User: What is the target, and where does the binder sit?

Expert: It is a phospholipase D from Pseudomonadota, possibly one domain of it. The site spans helices and loops rich in charged and polar side chains.

User: Here is the target: MKKSSLRILPLLSLALLFTTSAPAFEQAQDIRSHAAAVSGTVQVLFTPEDDATGQIVQAIEHAQRQVLVQTFSFTSREISEALISAKQRGVDVRVVTDADQIRRMERSKVPTVAAGGVPVFVDSLHDSAHNKVMVIDAGSANPVVITGSFNFTHAAQFKNAENLLIFRGNRELTAAYLENWLRHREHSQPLVK

And the starting minibinder: MTRREYYDQLIEERPYLSFDEFMKEFKEIYIEMGGDPDDEEEYDSDQEYAINKWDYFQSELGR

This is the structural model for those sequences.
């Protein structure tokens, strides 16, 4: 029986071990990075033991001005309802999402969120729009960034081992995440039903 | 075998199925192995696993 996998072990690992002359990349002078000073607090959650869905919902419920979302797989009813409710309260809620996941996940909540009046933008520029990010109240006194491996799904909460970080009060970090959200929004197209 | 193990077998042994053919086989496995089509959370969790692993495996094949 023949496997379809044709992997040759890369010789690149030996070159990496032997490179004493890779100064430009190790000097980081041309590497784009968004360094942020340590500021505010960081909460970390690990699933399935910790209630990451509940903490995400709570952060959305406390949003005052804006919730910007980058999502891949999105099937969580609880998170979708929280986003719609925030929109109904007058919060500026917007979603950038992966093109293939909308079409492929039969119970994607992205169309549901759009039907609730939330502007949705589809990022088709990349093989995957694979971020799992929320940027909340950027530019305010109490900004929030949510990030990690946690898709907004039931499996991420109950079936997978995931990490979720919630950064509160870090204006520099929040500004960096906002800028990245805007960059991907810029090349995304509005969801067409 | 579990449903997940059957999905893995499908992905590895029949990598040249189209996505639609793969999803048809996935749904048959889900039901045949005792999955409840009205259990939205279980179905969505299995689907998330199967699609993401399919995509990863396709990427390893250069597709």
């Amino acid at each position: 029986m023949k496997k379809s996998s044709l992997r040759i072990l890369p010789l690149l690992s030996l070159a990496l071990l032997f490179t004493t002359s890779a100064p430009a990349f190790e000097q980081a002078q041309d590497i784009r990075s968004h360094a942020a000073a340590v500021s505010g607090t960081v909460q970390v959650l690990f699933t399935p033991e910790d209630d990451a869905t509940g903490q995400i919902v709570q952060a959305i419920e406390h949003a005052q001005r804006q919730v910007l979302v980058q999502t891949f797989s999105f099937t969580s009813r609880e998170i979708s309802e929280a986003l719609i409710s925030a929109k109904q309260r007058g919060v500026d809620v917007r979603v950038v999402t992966d093109a293939d996941q909308i079409r492929r996940m039969e119970r994607s909540k992205v169309p549901t969120v759009a039907a609730g009046g939330v502007p949705v933008f589809v990022d088709s520029l990349h093989d995957s729009a694979h971020n799992k990010v929320m940027v909340i109240d950027a530019g305010s006194a109490n900004p929030v960034v949510i990030t990690g491996s946690f898709n907004f799904t039931h499996a991420a909460q109950f079936k997978n081992a995931e990490n979720l970080l919630i950064f509160r009060g870090n204006r520099e970090l929040t500004a960096a995440y906002l800028e990245n959200w805007l960059r991907h929004r810029e090349h995304s197209q509005p969801l067409v039903k | 075998m579990t449903r997940r193990e059957y999905y893995d077998q499908l992905i590895e042994e029949r990598p040249y199925l189209s996505f639609d053919e793969f999803m048809k086989e996935f749904k048959e496995i889900y039901i045949e192995m005792g999955g409840d089509p009205d259990d939205e959370e279980e179905y969505d969790s299995d689907q998330e696993y199967a699609i993401n692993k399919w995509d990863y495996f396709q990427s390893e094949l250069g597709r």

How are substitutions judged?

Expert: Structures and outcomes alike come from computer prediction, not laboratory measurement. Each round modifies the best design so far and is compared with it. Below, residues numbered up to 63 are the binder's, and higher ones the target's.

User: What do Glu13Ala, Ser45Thr and Glu48Tyr do?

Expert: Glu13 has no stable contact, Ser45 touches Lys159, and Glu48 hydrogen-bonds to Asn151 and Thr153. Predicted binding is greatly reduced, with no reliable placement of the binder. Tyrosine may not fit Glu48's polar niche, though its effect isn't isolated.

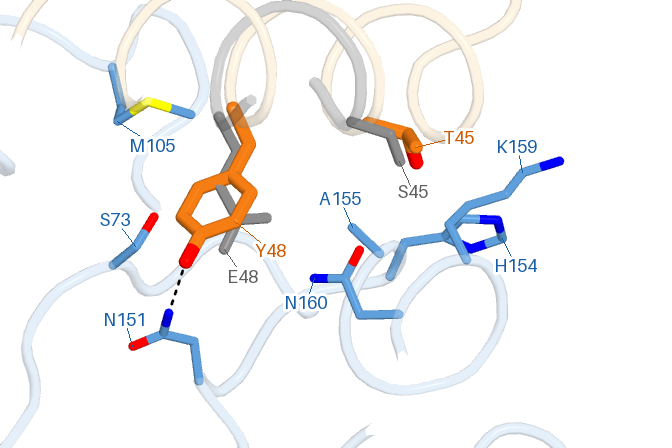
Glu48Tyr and Ser45Thr near Asn151 and Lys159, with old side chains gray, new ones orange and target residues blue. Dashes in these pictures mark polar contacts in a single prediction; the description keeps to bonds found in a majority of the models.

User: And Gln47Met, Glu48Asp and Asp55Tyr?

Expert: Gln47 hydrogen-bonds to Glu106, Glu48 to Asn151 and Thr153, and Asp55 forms a salt bridge with Arg104. This ranks far worse, and its position is uncertain. Removing or shortening these polar side chains plausibly breaks their bonds.

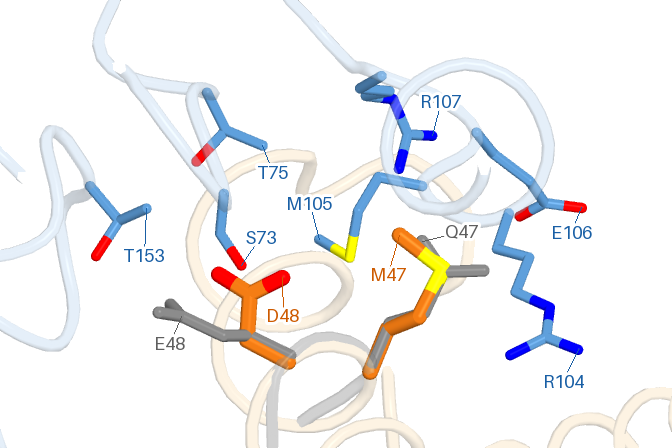
Glu48Asp and Gln47Met, overlaid on the earlier pose, near Glu106 and Thr153.

User: What about Pro37Phe, Glu42Asp and Ile51Met?

Expert: Pro37's backbone hydrogen-bonds to Arg107, Glu42 has no regular partner, and Ile51 rests against Arg104. Predicted binding is essentially unchanged. The backbone bond survives, and Met51 reaches Met105 as Glu48 loses it, perhaps an even trade.

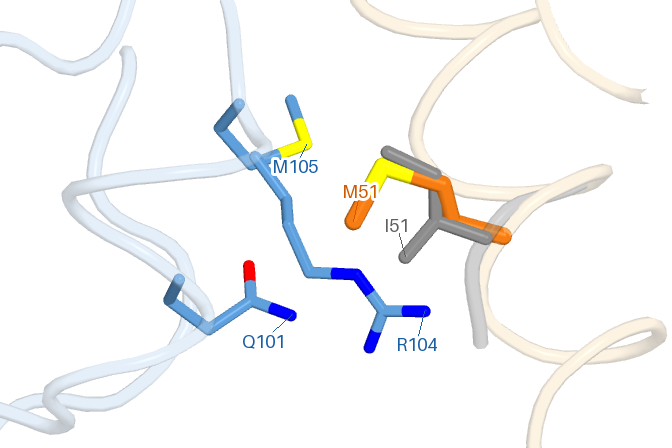
Ile51Met beside Arg104 and Met105.

User: Glu41Asp, Asp44Asn and Ser59Ala?

Expert: Glu41 hydrogen-bonds to His154 near the like-charged Glu78, Asp44 pairs with Arg107, and Ser59 lacks a partner. The ranking stays about level. Asp41 keeps His154 and avoids Glu78. Asn44 touches Thr75 and Arg107 without a salt bridge, while Glu40 gains one with Lys109, so gains and losses may cancel.

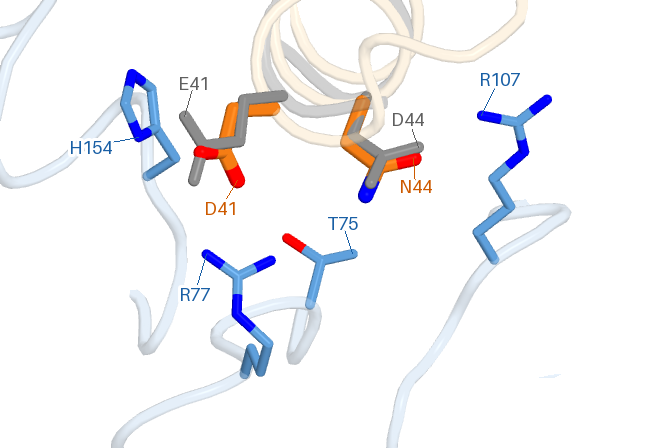
Asp44Asn and Glu41Asp with Thr75, Arg107 and His154.

User: How do Pro37Phe, Glu41Asp and Phe57Val fare?

Expert: Pro37 holds Arg107, Glu41 holds His154, and Phe57 makes no lasting contact. Predicted binding is roughly unchanged. Phe37 retains the backbone bond. Asp41 escapes Glu78 but touches His154 without hydrogen bonding, possibly offsetting that relief.

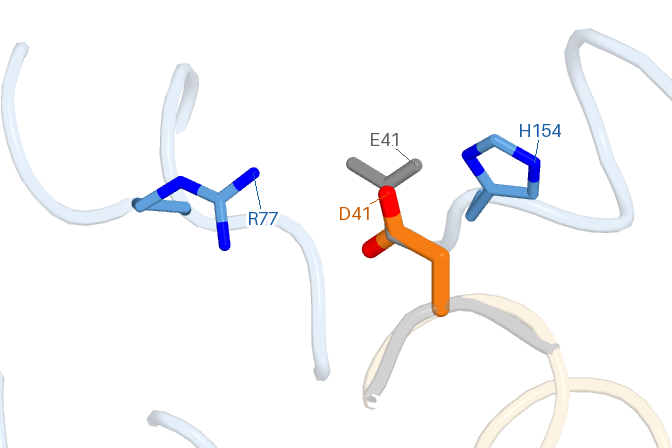
Glu41Asp near Arg77 and His154.

User: Phe19Leu, Gln47Leu, Asp55Asn and Phe57Tyr?

Expert: Phe19 and Asp55 engage Arg104, Gln47 bonds to Glu106, and Phe57 is unengaged. The variant ranks far worse. Leu19 touches Arg103 and Arg104, Leu47 keeps only Met105, and Asn55 trades a salt bridge for a hydrogen bond. The polar losses probably outweigh new contacts elsewhere.

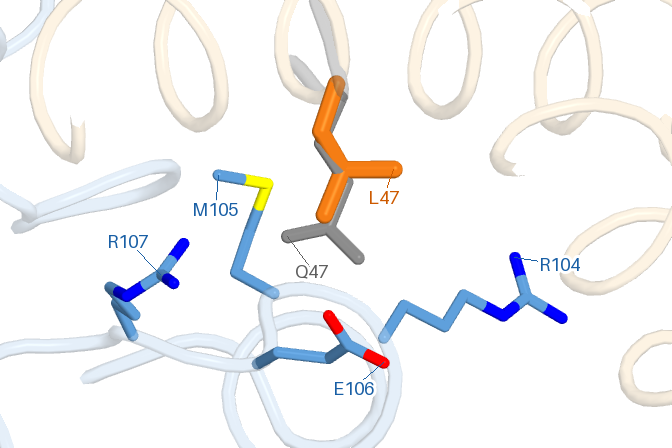
Gln47Leu beside Met105 and Glu106.

User: What about Phe19His, Gln47Leu, Glu60Asn and Leu61Met?

Expert: Only Phe19, against Arg104, and Gln47, against Met105 and Glu106, have steady contacts. Predicted binding is reduced. His19 keeps Arg104, but Leu47 again loses Glu106, suggesting that glutamine's hydrogen-bonding amide matters.

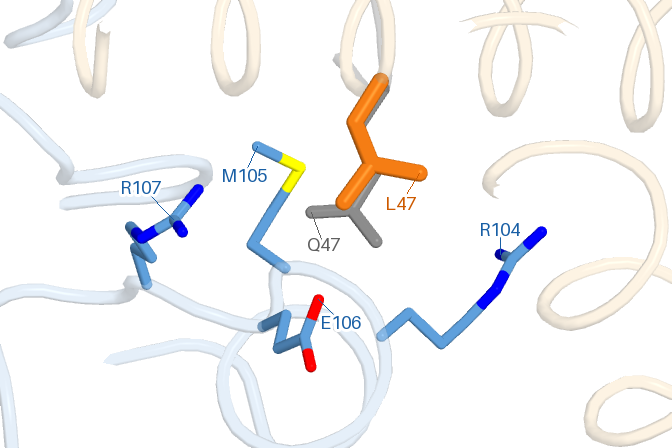
Gln47Leu with Arg104, Met105 and Glu106.

User: Phe19Gln, Glu41Asp, Tyr43Phe and Glu60Ser?

Expert: Phe19 meets Arg104, Glu41 meets His154, Tyr43 hydrogen-bonds to Glu106, and Glu60 is free. This ranks worse. Gln19 bonds to Arg104 and Asp41 pairs with Arg77, but Phe43 lacks the hydroxyl for bonding to Glu106. That, or losing Phe19's ring, may be responsible.

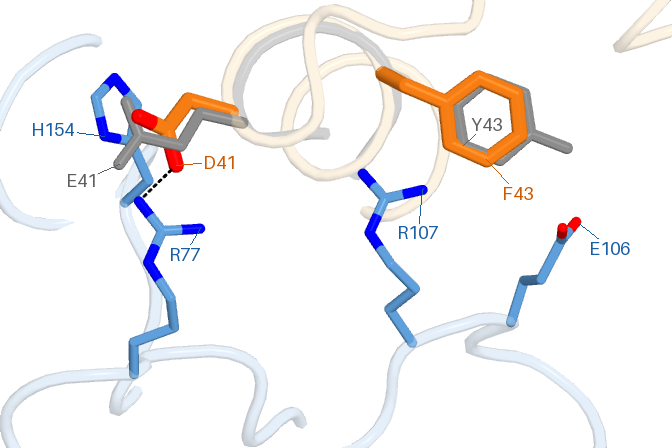
Glu41Asp and Tyr43Phe near Arg77, Glu106 and His154.

User: And Pro15Asp, Phe19Tyr, Asp44Asn and Phe57His?

Expert: Phe19 lies against Arg104 and Asp44 pairs with Arg107; the others lack partners. Predicted binding is reduced. Tyr19 adds a bond to Arg104's backbone, and Asn44 loses the salt bridge. Since Asn44 is tolerated in an earlier round, the contacts don't clearly explain this.

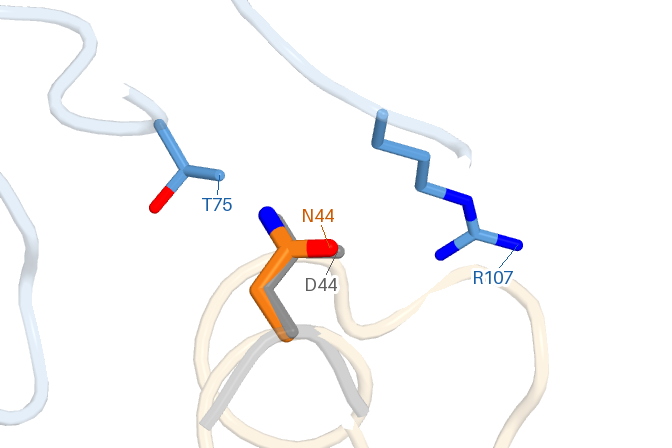
Asp44Asn beside Thr75 and Arg107.

User: Glu40Arg, Asp44Glu, Gln47Met and Glu60Ile?

Expert: Glu40 and Asp44 both pair with Arg107, Gln47 bonds to Glu106, and Glu60 is free. The design ranks far worse and cannot be placed reliably. Arg40 may repel Arg107, and methionine cannot replace glutamine's hydrogen bonds.

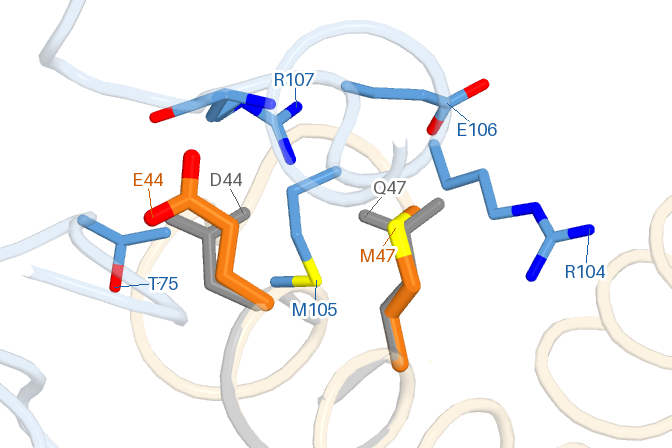
Gln47Met and Asp44Glu, overlaid on the earlier pose, near Glu106 and Arg107.

User: What do Asp8Asn, Pro37Phe, Ile51Met and Trp54Tyr do?

Expert: Pro37 bonds to Arg107 and Ile51 touches Arg104; Asp8 and Trp54 lack stable contacts. Predicted binding is improved, and all four substitutions carry forward. Flexible Met51 spans Arg104 and Met105, Tyr54 grazes Arg104, and Phe37 only brushes Arg107. Pro37Phe and Ile51Met also appear in a neutral round, so the cause is unclear.

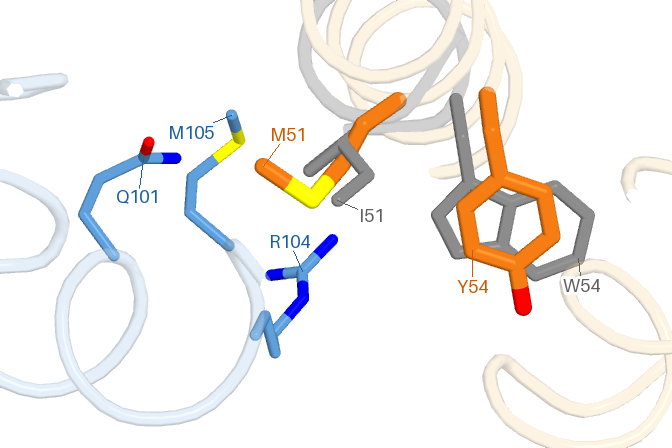
Ile51Met and Trp54Tyr near Arg104 and Met105.

User: Met23His, Glu41Leu and Asp44Gly?

Expert: Met23 has no regular partner, Glu41 bonds to His154, and Asp44 contacts Thr75 and Arg107. Predicted binding is sharply reduced, leaving no dependable pose. Two acids are gone, and glycine may loosen the binder's third helix.

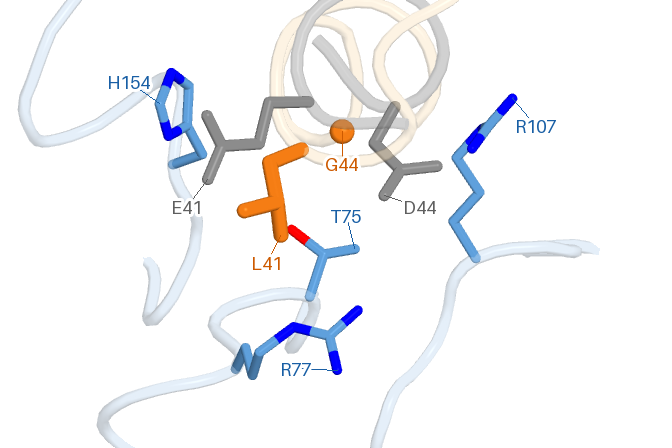
Asp44Gly and Glu41Leu with Thr75, Arg107 and His154.

User: How about Arg4Asp, Phe19Asp, Tyr43Gln and Asp55Glu?

Expert: Arg4 grazes Lys159, Phe19 and Asp55 hold Arg104, and Tyr43 lies against Glu106 and Arg107. This ranks far worse, with uncertain placement. Losing two aromatic rings could remove important packing.

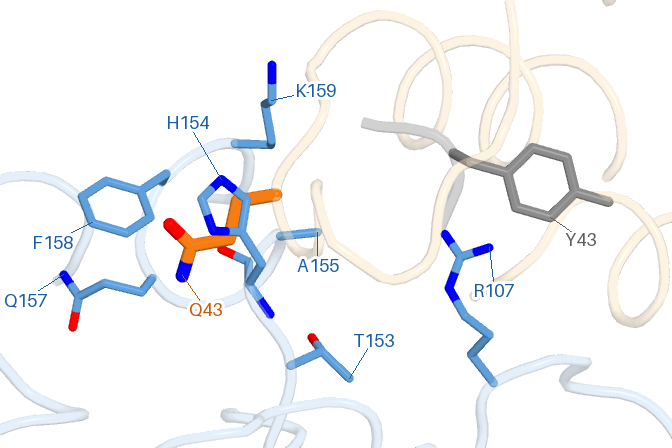
Tyr43Gln, overlaid on the earlier pose, with Arg107, His154 and Phe158.

User: Arg4Ala, Glu40Arg and Glu41Gln?

Expert: The original residues touch Lys159 lightly, Arg107 and His154, respectively. Predicted binding is greatly reduced, and no trustworthy pose emerges. Arg40 again puts positive charge near target arginines, a plausible cause, though never tested alone.

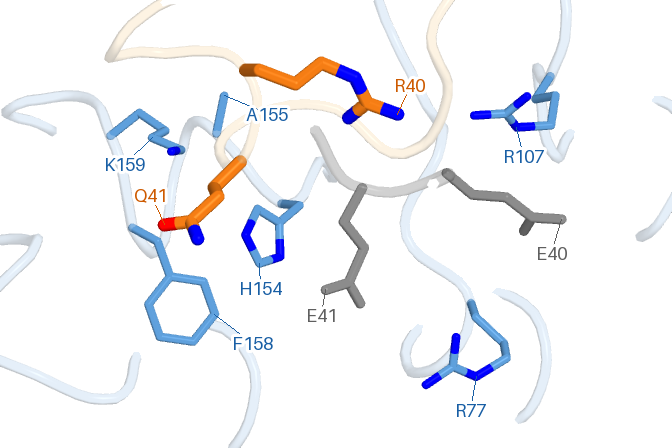
Glu41Gln and Glu40Arg, overlaid on the earlier pose, near Arg77, Arg107 and His154.

User: And Arg4Gln, Leu17Met and Glu41Asp?

Expert: Arg4 brushes Lys159, Leu17 is unengaged, and Glu41 bonds to His154 near Glu78. This ranks better and becomes the best design so far. Gln4 and Met17 make no stable contacts, while the shorter Asp41 avoids Glu78 and pairs with Arg77. That probably helps, although earlier rounds containing Asp41 show no gain.

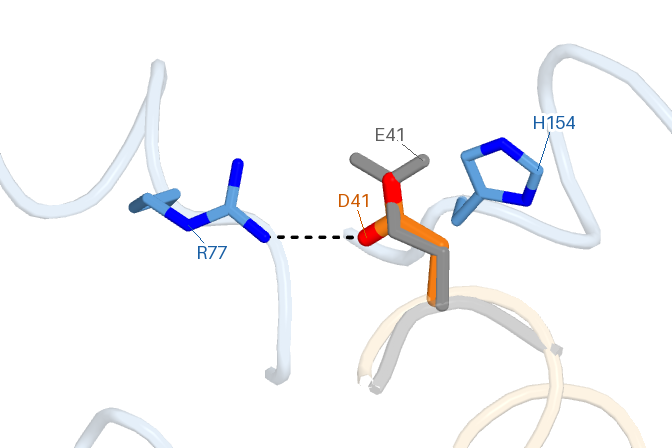
Glu41Asp beside Arg77 and His154.

User: Asp39Tyr, Glu40Asp, Asp44Pro and Met51Tyr?

Expert: Asp39 grazes Arg107, Glu40 and Asp44 pair with Arg77 and Arg107 respectively, and Met51 spans Arg104 and Met105. The variant ranks far worse, without a reliable pose. Proline removes an acid and likely distorts the helix, though the other changes may contribute.

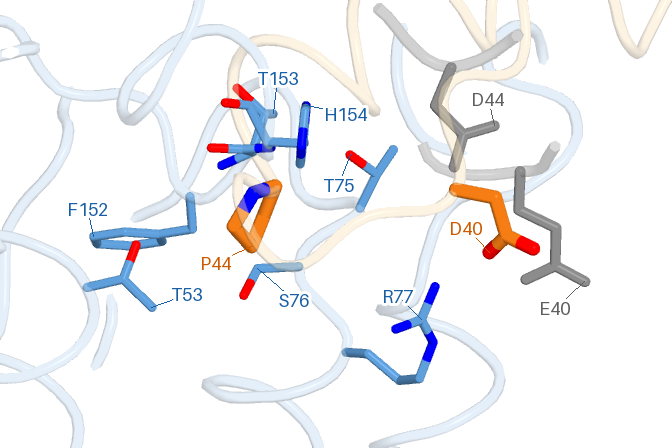
Glu40Asp and Asp44Pro, overlaid on the earlier pose, near Thr75, Arg77 and His154.

User: What about Asp41Glu, Asp44Asn and Met51Ile?

Expert: Asp41 pairs with Arg77, Asp44 with Arg107, and Met51 touches Arg104 and Met105. Predicted binding is reduced. Both salt bridges disappear, Glu41 approaches Glu78 again, and Ile51 loses Met105. Poorer charge matching is a likely reason.

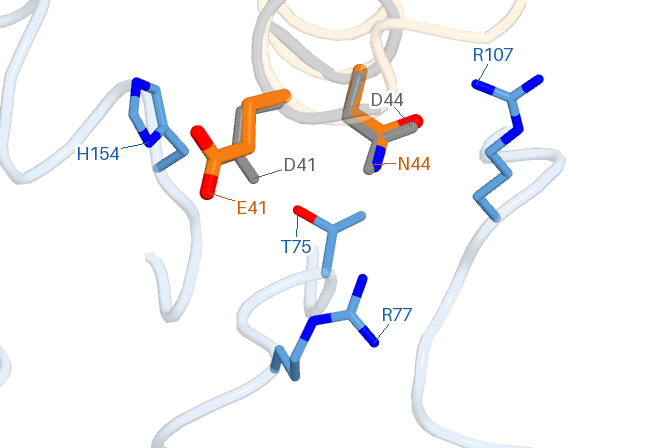
Asp44Asn and Asp41Glu with Arg77, Arg107 and His154.

User: Which design is best overall?

Expert: The one carrying Arg4Gln, Asp8Asn, Leu17Met, Pro37Phe, Glu41Asp, Ile51Met and Trp54Tyr. It ranks far better than the start, with a confidently predicted interface: MTRQEYYNQLIEERPYMSFDEFMKEFKEIYIEMGGDFDDEDEYDSDQEYAMNKYDYFQSELGR

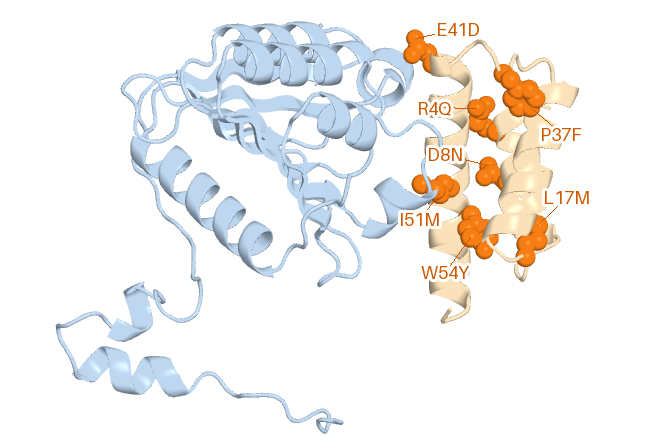
The final complex, with the target pale blue, the binder pale orange and side chains that differ from the start as orange spheres.

User: What does this target want from a binder?

Expert: The predictions favor an acidic third helix facing the target's basic residues: Glu40 and Asp41 at Arg77, Glu42 at Lys159, Asp44 at Arg107 and Asp55 at Arg104. They favor hydrogen-bonding side chains too, with Tyr43 and Gln47 at Glu106, which also pairs with Lys27, and Glu48 at Asn151 and Thr153. Aromatic Phe19 and flexible Met51 supply packing around Arg104.

Designs rank worse with arginine at 40, nonpolar residues at 47, glycine or proline at 44, or replacements for Phe19, Tyr43, Glu48 or Asp55. Because every round combines substitutions, these individual preferences remain inferences.